# Editing an antibody Fv against a Rieske domain-containing protein

The target is a Rieske domain-containing protein from Pseudomonadota.

Target sequence: MMKVGEMSELSAEKPLRVSLGSEKILIFLVNGAPVATAARCPHAHGPLHQGELCGTVLTCPWHGWSFDLVTGECEEDPDLLLQRYDVKVDGNDILVSQVPA

Starting Fv, with the heavy and light chains each numbered sequentially: VH: EVQLLESGGGLVQPGGSLRLSCAASGFTINDYMMGWVRQAPGKGLEWVSSIQRYYPITYYADSVKGRFTISRDNSKNTLYLQMNSLRAEDTAVYYCAKAEKGYYGNYFDYWGQGTLVTVSS VL: DIQMTQSPSSLSASVGDRVTITCRASQYIGGSLNWYQQKPGKAPKLLIYSASSLQSGVPSRFSGSGSGTDFTLTISSLQPEDFATYYCQQALILLPTFGQGTKVEIK

Predicted starting complex, target first:
Amino acid sequence: MMKVGEMSELSAEKPLRVSLGSEKILIFLVNGAPVATAARCPHAHGPLHQGELCGTVLTCPWHGWSFDLVTGECEEDPDLLLQRYDVKVDGNDILVSQVPA
Amino acid sequence: EVQLLESGGGLVQPGGSLRLSCAASGFTINDYMMGWVRQAPGKGLEWVSSIQRYYPITYYADSVKGRFTISRDNSKNTLYLQMNSLRAEDTAVYYCAKAEKGYYGNYFDYWGQGTLVTVSS
Amino acid sequence: DIQMTQSPSSLSASVGDRVTITCRASQYIGGSLNWYQQKPGKAPKLLIYSASSLQSGVPSRFSGSGSGTDFTLTISSLQPEDFATYYCQQALILLPTFGQGTKVEIK
Repeated sequence: MMKVGEMSELSAEKPLRVSLGSEKILIFLVNGAPVATAARCPHAHGPLHQGELCGTVLTCPWHGWSFDLVTGECEEDPDLLLQRYDVKVDGNDILVSQVPA
Repeated sequence: EVQLLESGGGLVQPGGSLRLSCAASGFTINDYMMGWVRQAPGKGLEWVSSIQRYYPITYYADSVKGRFTISRDNSKNTLYLQMNSLRAEDTAVYYCAKAEKGYYGNYFDYWGQGTLVTVSS
Repeated sequence: DIQMTQSPSSLSASVGDRVTITCRASQYIGGSLNWYQQKPGKAPKLLIYSASSLQSGVPSRFSGSGSGTDFTLTISSLQPEDFATYYCQQALILLPTFGQGTKVEIK
């Protein structure tokens, strides 16, 4: 696992945009816990950091496609998954696995 | 048959308030993105507000943000637009519209007849 | 904001004419463009979605083309019922914007 950020930087209002090796990922605060996802919508590459989070469901700001951040499932297409990564908190450190979940 | 019927328009003074209603039939309002689009006399179409299907996620044009509130009552299958702090430039016919979600974005496939709001001293 | 500019603002045409209306986006929108028709005193009606997909019940003389920033609505043979105002609308983002409209009038 690789350190990508700190818990003190994380807010309910917007995700952290961080690097995981050569890739950009997002860290959301969902029910008090960090959740790591791909930065781009798998539908059409919309910028998920500008999306709206309601409960566990993130809506992309482009075409409005919705993803459950706990399961990765897409509301509009059951065959489309939002890429997630395993996350661990060690004190104030947010650690993310470079192997997709 | 899909139908949308707006009501609640009328004459109001600047700074006043109105609540528009849009009664939907032939579909379940919660299953679709719903929107309000207005048209000032002799002018083009201007999107005002939308509400996401299933979730209480709302969107507003900058010209109405902070003054207008979109909402729905699923038990009455009805969309609302609460309009506060009305200005002369809010004078328009207000259309209720149902959106379909396409692969390349949403499109307003059904529209109501509109209700006229006139803001005048 | 994504601005949509239609051209021309108005045109005069005869029944049977081929009519072309253009719409330009201020930024790349891919295929995320819709076209609407509005007759005087009536609500808008969807014609074309996703740049080129014809809405159910719309006559085949209507077609849409283009991608990116430049889009065209074509009426292959204008009919009396086609005298109306036409609007494009971007659907790239959940904050939609309309073009200013193109009025098609009888010559």

All structures and binding effects reported here are computed predictions, not measurements.

## 1. Heavy tyrosine 54 to phenylalanine

Heavy Tyr54, in CDR-H2, rests against target Glu75. Changing tyrosine 54 to phenylalanine gives no appreciable shift in predicted binding. Phe54 keeps the same contact, which suggests that the hydroxyl adds little. The starting design remains the best design so far.

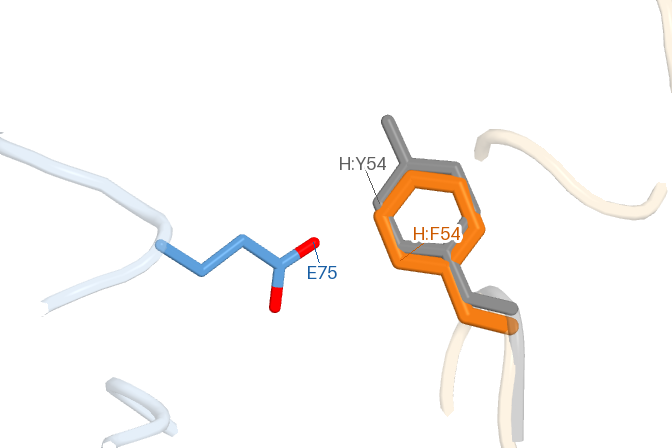
Heavy tyrosine 54 to phenylalanine beside target Glu75, with the old side chain gray, the new one orange and target residues blue. The close-ups each come from a single predicted structure, whose polar contacts are dashed; only those that persist from model to model count as bonds in the text.

## 2. Heavy glutamine 52 to isoleucine and heavy tyrosine 104 to histidine

Heavy Gln52, in CDR-H2, hydrogen-bonds to the backbone of target Gly64, while heavy Tyr104, in CDR-H3, grazes target His63. With both edits present, the binder's hold on the target is predicted to tighten.

Ile52 lies against target Thr59, and His104 still only grazes His63. Heavy Asn106 gains a hydrogen bond to the His63 backbone, and heavy Pro56 loses contact with target Cys54. The new packing and hydrogen bond may outweigh the losses, but neither edit can be credited alone. Both are carried forward.

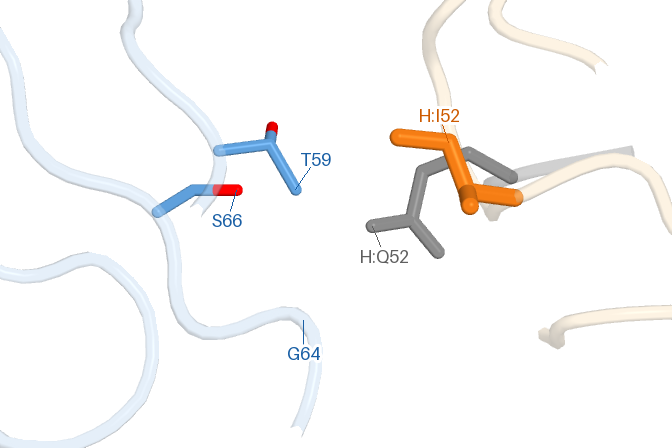
Heavy glutamine 52 to isoleucine, with target Thr59, Gly64 and Ser66.

## 3. Light isoleucine 93 to proline

Light Ile93, in CDR-L3, sits against target Trp62. Swapping in proline is predicted to leave a much weaker binder than the best design so far. The variant cannot be placed reliably on the target. Proline may distort the backbone next to light Leu94, which hydrogen-bonds to target Pro61 and Trp62. Ile93 stays.

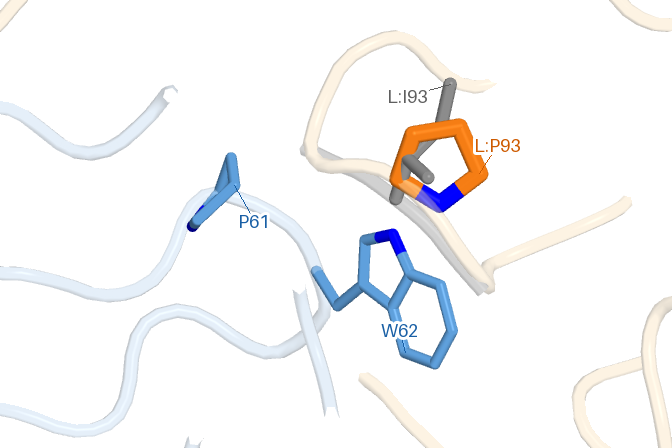
Light isoleucine 93 to proline, with target Pro61 and Trp62.

## 4. Heavy tyrosine 55 to arginine

The edit falls in CDR-H2, where heavy Tyr55 lies across target Cys54 and Val57. The predicted outcome is a large improvement in binding.

Arg55 keeps both contacts and adds a hydrogen bond to target Ser66 and a salt bridge to target Glu75. Its aliphatic stem can evidently stand in for the ring, while its charged tip reaches polar partners, which probably explains the gain. This variant becomes the best design so far.

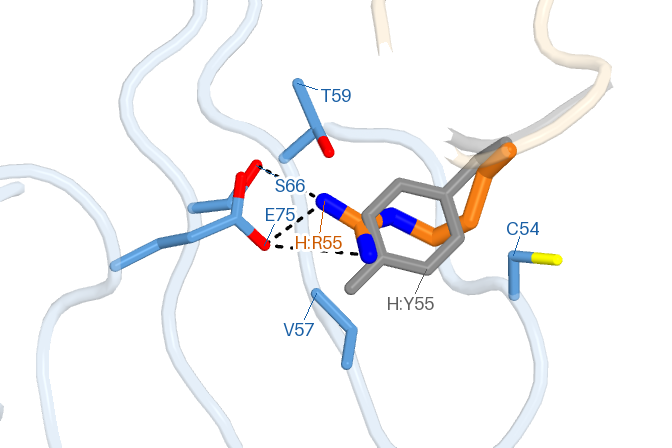
Heavy tyrosine 55 to arginine, with target Cys54, Val57, Thr59, Ser66 and Glu75.

## 5. Heavy arginine 53 to asparagine

Heavy Arg53, in CDR-H2, forms salt bridges with target Glu75 and Glu76. The binder bearing asparagine here is predicted to engage the target less tightly than the best design so far.

Asn53 makes only a hydrogen bond to Glu75. At target His63, light Leu94 gains a contact and light Ser32 loses its hydrogen bond. A short, neutral amide is probably a poor substitute for arginine opposite two carboxylates. The edit is dropped.

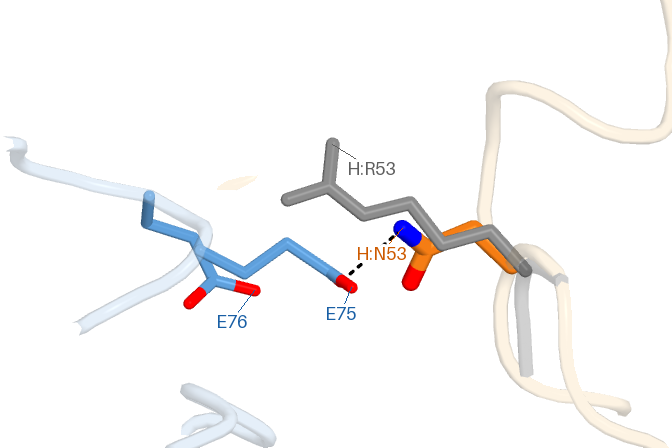
Heavy arginine 53 to asparagine, with target Glu75 and Glu76.

## 6. Heavy glycine 105 to glutamate and light isoleucine 93 to serine

Heavy Gly105, in CDR-H3, brushes target His63, and light Ile93 contacts target Trp62. Introducing the two edits brings a large decline in predicted binding, and no dependable model of the complex emerges. Glutamate may crowd the loop, and serine offers the tryptophan little nonpolar surface, but their effects cannot be separated. Neither is kept.

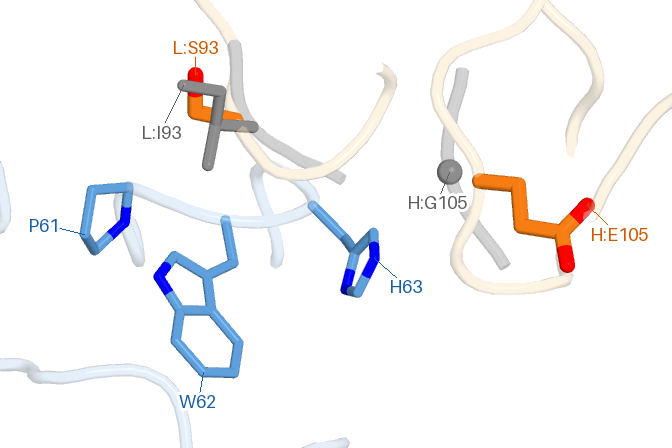
Light isoleucine 93 to serine and heavy glycine 105 to glutamate, with target Pro61, Trp62 and His63.

## 7. Heavy arginine 53 to lysine and heavy glycine 105 to alanine

Heavy Arg53 pairs with target Glu75 and Glu76, and heavy Gly105 sits at the edge of target His63. With lysine and alanine in their places, the modelled hold on the target loosens.

Lys53 scarcely reaches either glutamate. Ala105 remains marginal to His63, although heavy His104 gains a backbone hydrogen bond to that residue. The lost salt bridges suggest that arginine's reach and forked tip matter as well as its charge, though alanine may share the cost. Both edits are dropped.

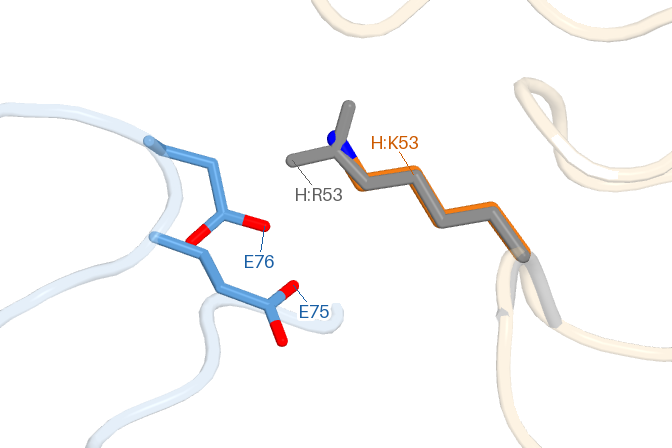
Heavy arginine 53 to lysine, with target Glu75 and Glu76.

## 8. Heavy tyrosine 54 to tryptophan and heavy asparagine 106 to serine

Heavy Tyr54 rests on target Glu75, and heavy Asn106, in CDR-H3, hydrogen-bonds to the backbone of target His63. Swapping in both edits is predicted to leave a weaker binder.

Trp54 keeps the Glu75 contact, but Ser106 has no stable partner, and heavy Arg55 loses its hydrogen bond to target Ser66. Either lost bond could contribute, and this trial cannot divide the cost between the edits. The best design so far is unchanged.

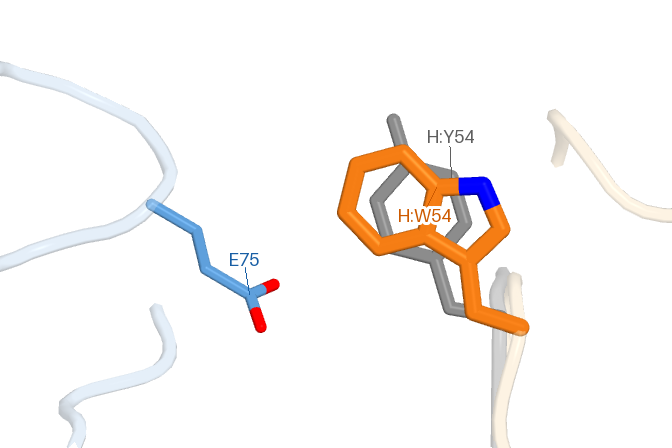
Heavy tyrosine 54 to tryptophan, with target Glu75.

## 9. Light leucine 92 to proline

This edit is in CDR-L3, where light Leu92 leans against target Trp62. The outcome for predicted binding is a steep decline.

Pro92 makes a backbone hydrogen bond to target His63. However, light Leu94 loses its backbone bond to target Pro61, and heavy Ile57 comes away from target Cys54. These wider losses suggest that proline's constrained backbone reshapes the loop and shifts the Fv. The edit is not kept.

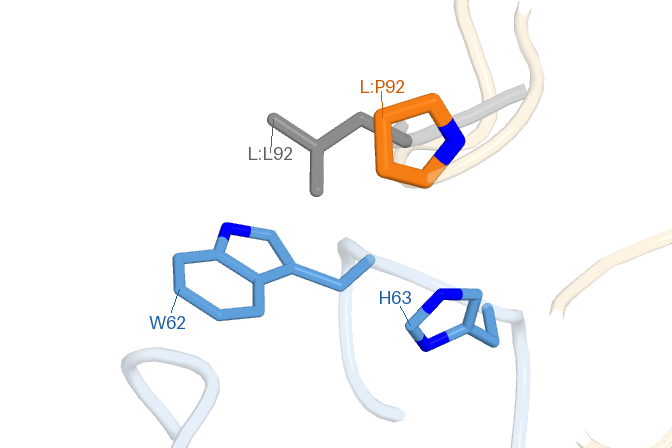
Light leucine 92 to proline, with target Trp62 and His63.

## 10. Heavy asparagine 106 to glycine

Heavy Asn106 supplies a hydrogen bond to the backbone of target His63. The binder bearing glycine is predicted to engage the target far less tightly than the best design so far. Its position on the target is uncertain, so any reason is tentative: glycine removes the amide and may also make CDR-H3 too flexible. Asn106 stays.

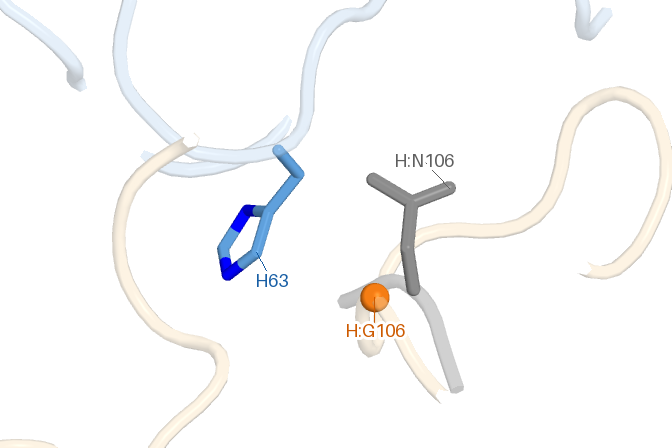
Heavy asparagine 106 to glycine, laid onto the earlier design's pose, with target His63.

## 11. Heavy tyrosine 54 to phenylalanine

Heavy Tyr54 still contacts target Glu75, now with Ile52 and Arg55 in the same loop. Introducing phenylalanine in this setting gives essentially no shift in predicted binding. Phe54 preserves the contact, again implying that the hydroxyl is dispensable. The best design so far retains tyrosine.

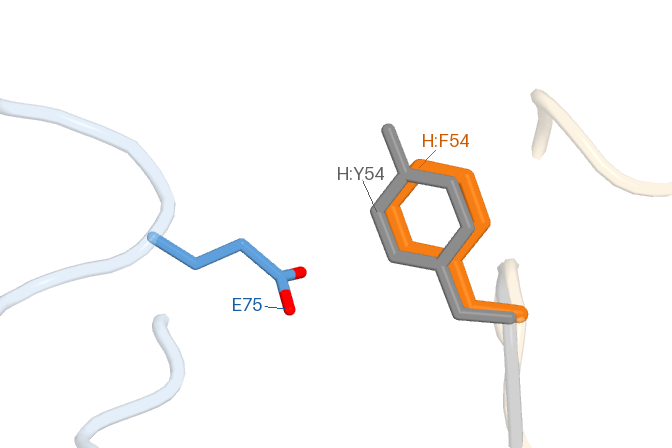
Heavy tyrosine 54 to phenylalanine, with target Glu75.

## 12. Heavy lysine 101 to tyrosine

Heavy Lys101, in CDR-H3, hydrogen-bonds to the backbone of target Gly64 and lies along target Glu76, forming a salt bridge with it. With tyrosine present, the binder's hold is predicted to loosen.

Tyr101 merely rests against Gly64. Heavy Arg53 also loses its salt bridge to target Glu75, and heavy Arg55 its bond to target Ser66. The neutral ring cannot replace the charge pairing and seems to disturb the neighboring polar network. The edit is dropped.

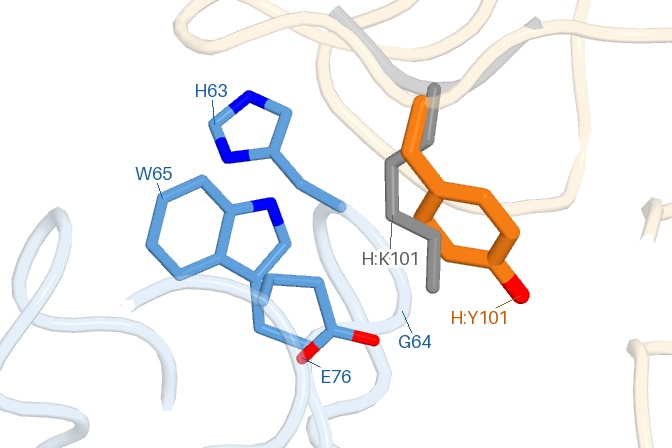
Heavy lysine 101 to tyrosine, with target His63, Gly64, Trp65 and Glu76.

## 13. Heavy glycine 105 to methionine

Heavy Gly105 makes only glancing contact with target His63. Swapping in methionine is predicted to leave a far weaker binder, with no trustworthy placement on the target. So small an original contact does not explain the loss. The site may lack room for a long side chain, or the loop may need a backbone shape that favors glycine. Gly105 stays.

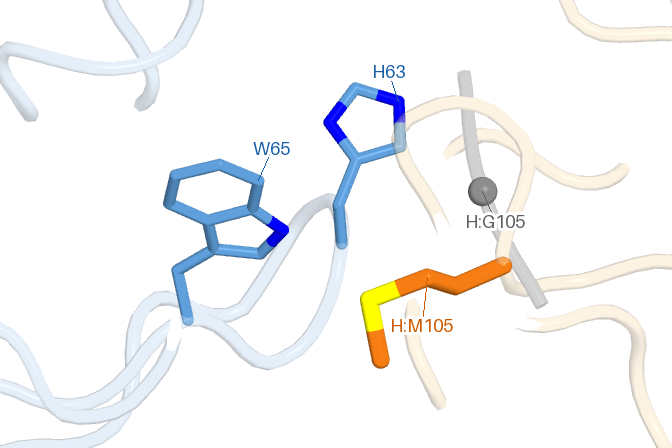
Heavy glycine 105 to methionine, with target His63 and Trp65.

## 14. Heavy asparagine 106 to serine

Heavy Asn106, which bonds to the target His63 backbone, is now changed to serine on its own. The predicted outcome is a decline in binding.

Ser106 makes no lasting contact with the target, probably because it is too short to reach. This edit could therefore account for the decline in trial 8 without any harm from heavy Trp54. It is not carried forward.

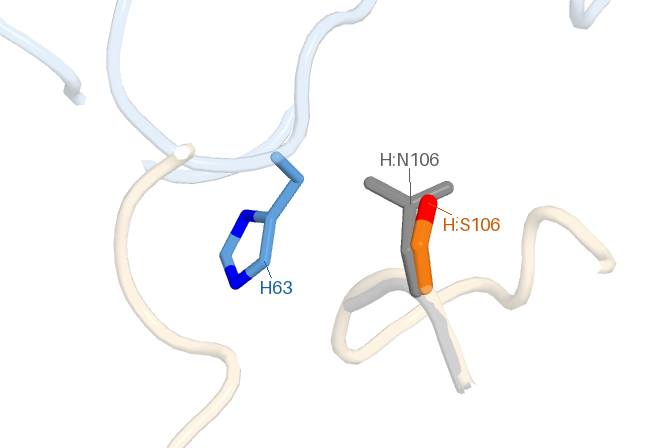
Heavy asparagine 106 to serine, with target His63.

## 15. Light alanine 91 to asparagine

Light Ala91, in CDR-L3, just brushes target His63. The binder bearing asparagine is predicted to engage the target less tightly than the best design so far. Asn91 is equally peripheral, and the contacts do not explain the decline. Alanine is retained.

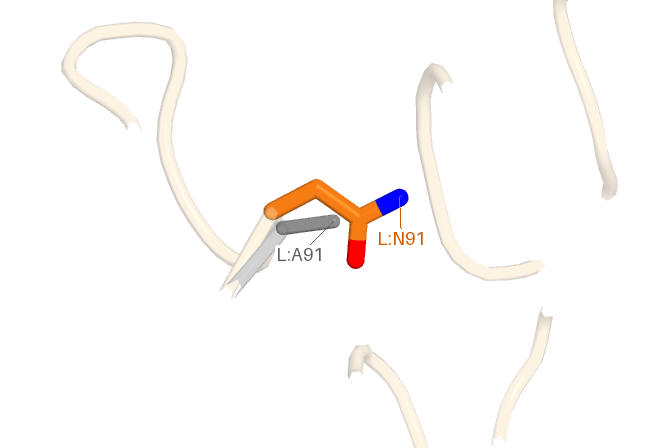
Light alanine 91 to asparagine, with no target residue close enough to be drawn.

## 16. Heavy isoleucine 52 to asparagine and heavy lysine 101 to leucine

Heavy Ile52 lies against target Thr59, while heavy Lys101 engages target Glu76 and the Gly64 backbone. Introducing both edits produces a large decline in predicted binding.

Asn52 hardly meets Thr59. Leu101 contacts target Trp65 and Glu76 but makes neither of lysine's polar bonds. Also lost are the heavy Arg53 salt bridge to target Glu75, the heavy Ile57 contact with target Cys54, and the heavy Asn106 bond to target His63. Poorer packing and the missing charge may both contribute. Neither edit is kept.

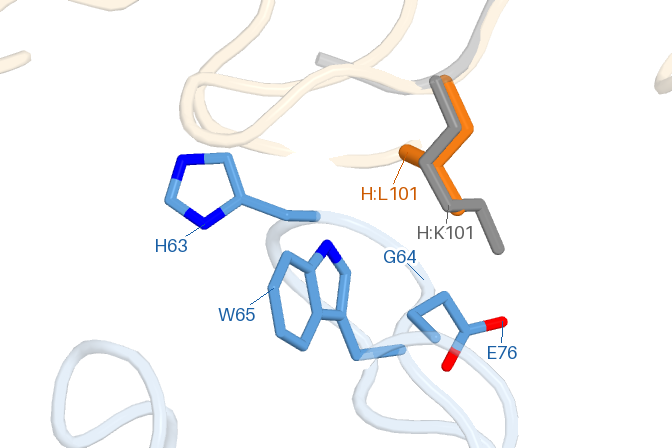
Heavy lysine 101 to leucine, with target His63, Gly64, Trp65 and Glu76.

## 17. Heavy glycine 105 to tyrosine

Heavy Gly105 borders target His63 with little direct contact. With tyrosine in its place, the modelled hold on the target loosens sharply. No reliable bound arrangement is found. As with methionine, crowding or an altered loop shape is a plausible cause. The edit is dropped.

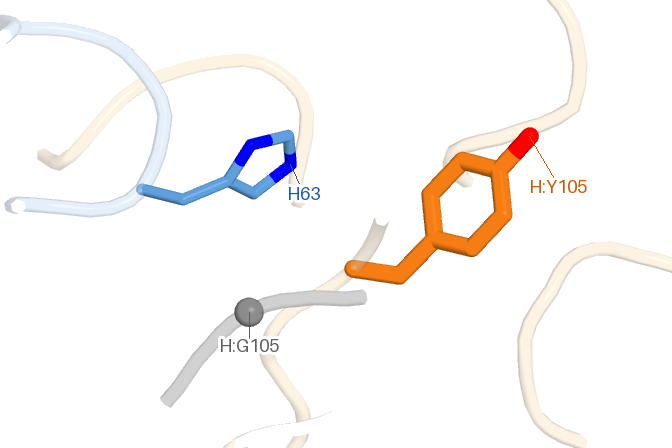
Heavy glycine 105 to tyrosine, with target His63.

## 18. Light leucine 92 to alanine

Light Leu92 sits against target Trp62. Swapping in alanine is predicted to leave a stronger binder than the best design so far.

Ala92 only skims Trp62 and target His63, so added contact does not explain the gain. A smaller side chain may ease crowding without imposing proline's backbone constraint. The edit is carried forward.

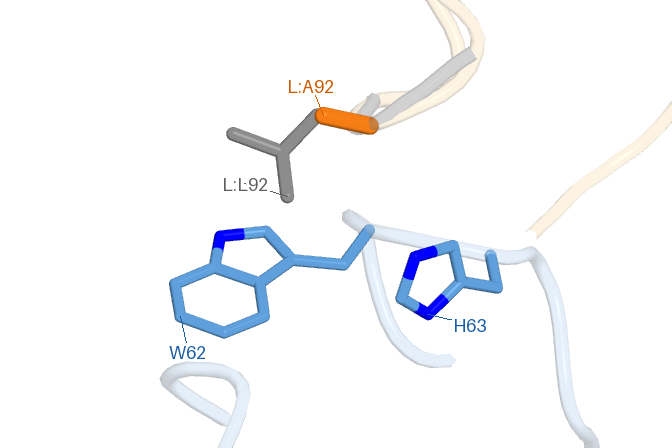
Light leucine 92 to alanine, with target Trp62 and His63.

## The final design

The design from trial 18 is the best overall. It combines heavy glutamine 52 to isoleucine, tyrosine 55 to arginine and tyrosine 104 to histidine with light leucine 92 to alanine. Its interface is modelled with confidence, and it is predicted to bind far better than the starting design.

Final sequence: VH: EVQLLESGGGLVQPGGSLRLSCAASGFTINDYMMGWVRQAPGKGLEWVSSIIRYRPITYYADSVKGRFTISRDNSKNTLYLQMNSLRAEDTAVYYCAKAEKGYHGNYFDYWGQGTLVTVSS VL: DIQMTQSPSSLSASVGDRVTITCRASQYIGGSLNWYQQKPGKAPKLLIYSASSLQSGVPSRFSGSGSGTDFTLTISSLQPEDFATYYCQQAAILLPTFGQGTKVEIK

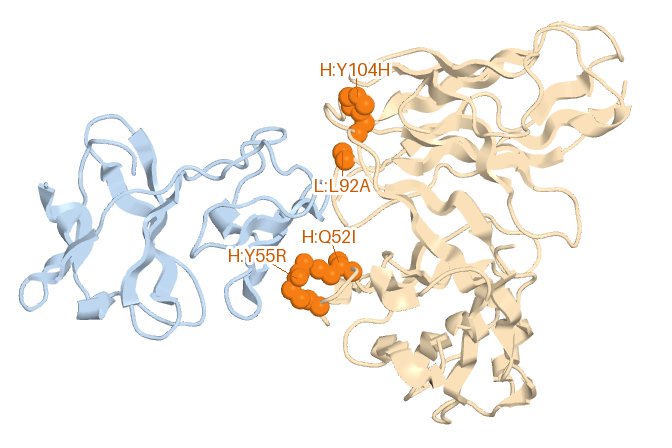
The final complex, with the target pale blue, the binder pale orange and the side chains that differ from the start as orange spheres.

## What this target wants from a binder

The predictions favor long, positively charged side chains opposite target Glu75 and Glu76, supplied by heavy Arg53, Arg55 and Lys101. Lys101 also bonds to the target Gly64 backbone. Neutral replacements at heavy 53 and 101 are disfavored, and lysine at 53 does not reproduce arginine's salt bridges. Heavy 54 accepts tyrosine or phenylalanine.

Nonpolar contacts cover the nearby target strands: heavy Ile52 on Thr59, heavy Ile57 on Glu52 and Cys54, and the stem of heavy Arg55 on Cys54 and Val57. Heavy Tyr103, never varied, lies against target His43 and Trp65.

Around target Pro61 to Gly64, the predictions favor preserving loop shape and limiting bulk. Light Ile93 covers Trp62, light Leu94 makes backbone hydrogen bonds to Pro61 and Trp62, and light Ser32 bonds to His63. Alanine is preferred at light 91 and 92, glycine at heavy 105, and asparagine at heavy 106, although its bond to His63 is not among the final model's main contacts. The clearest things to avoid are proline at light 92 or 93, large side chains at heavy 105, and glycine at heavy 106.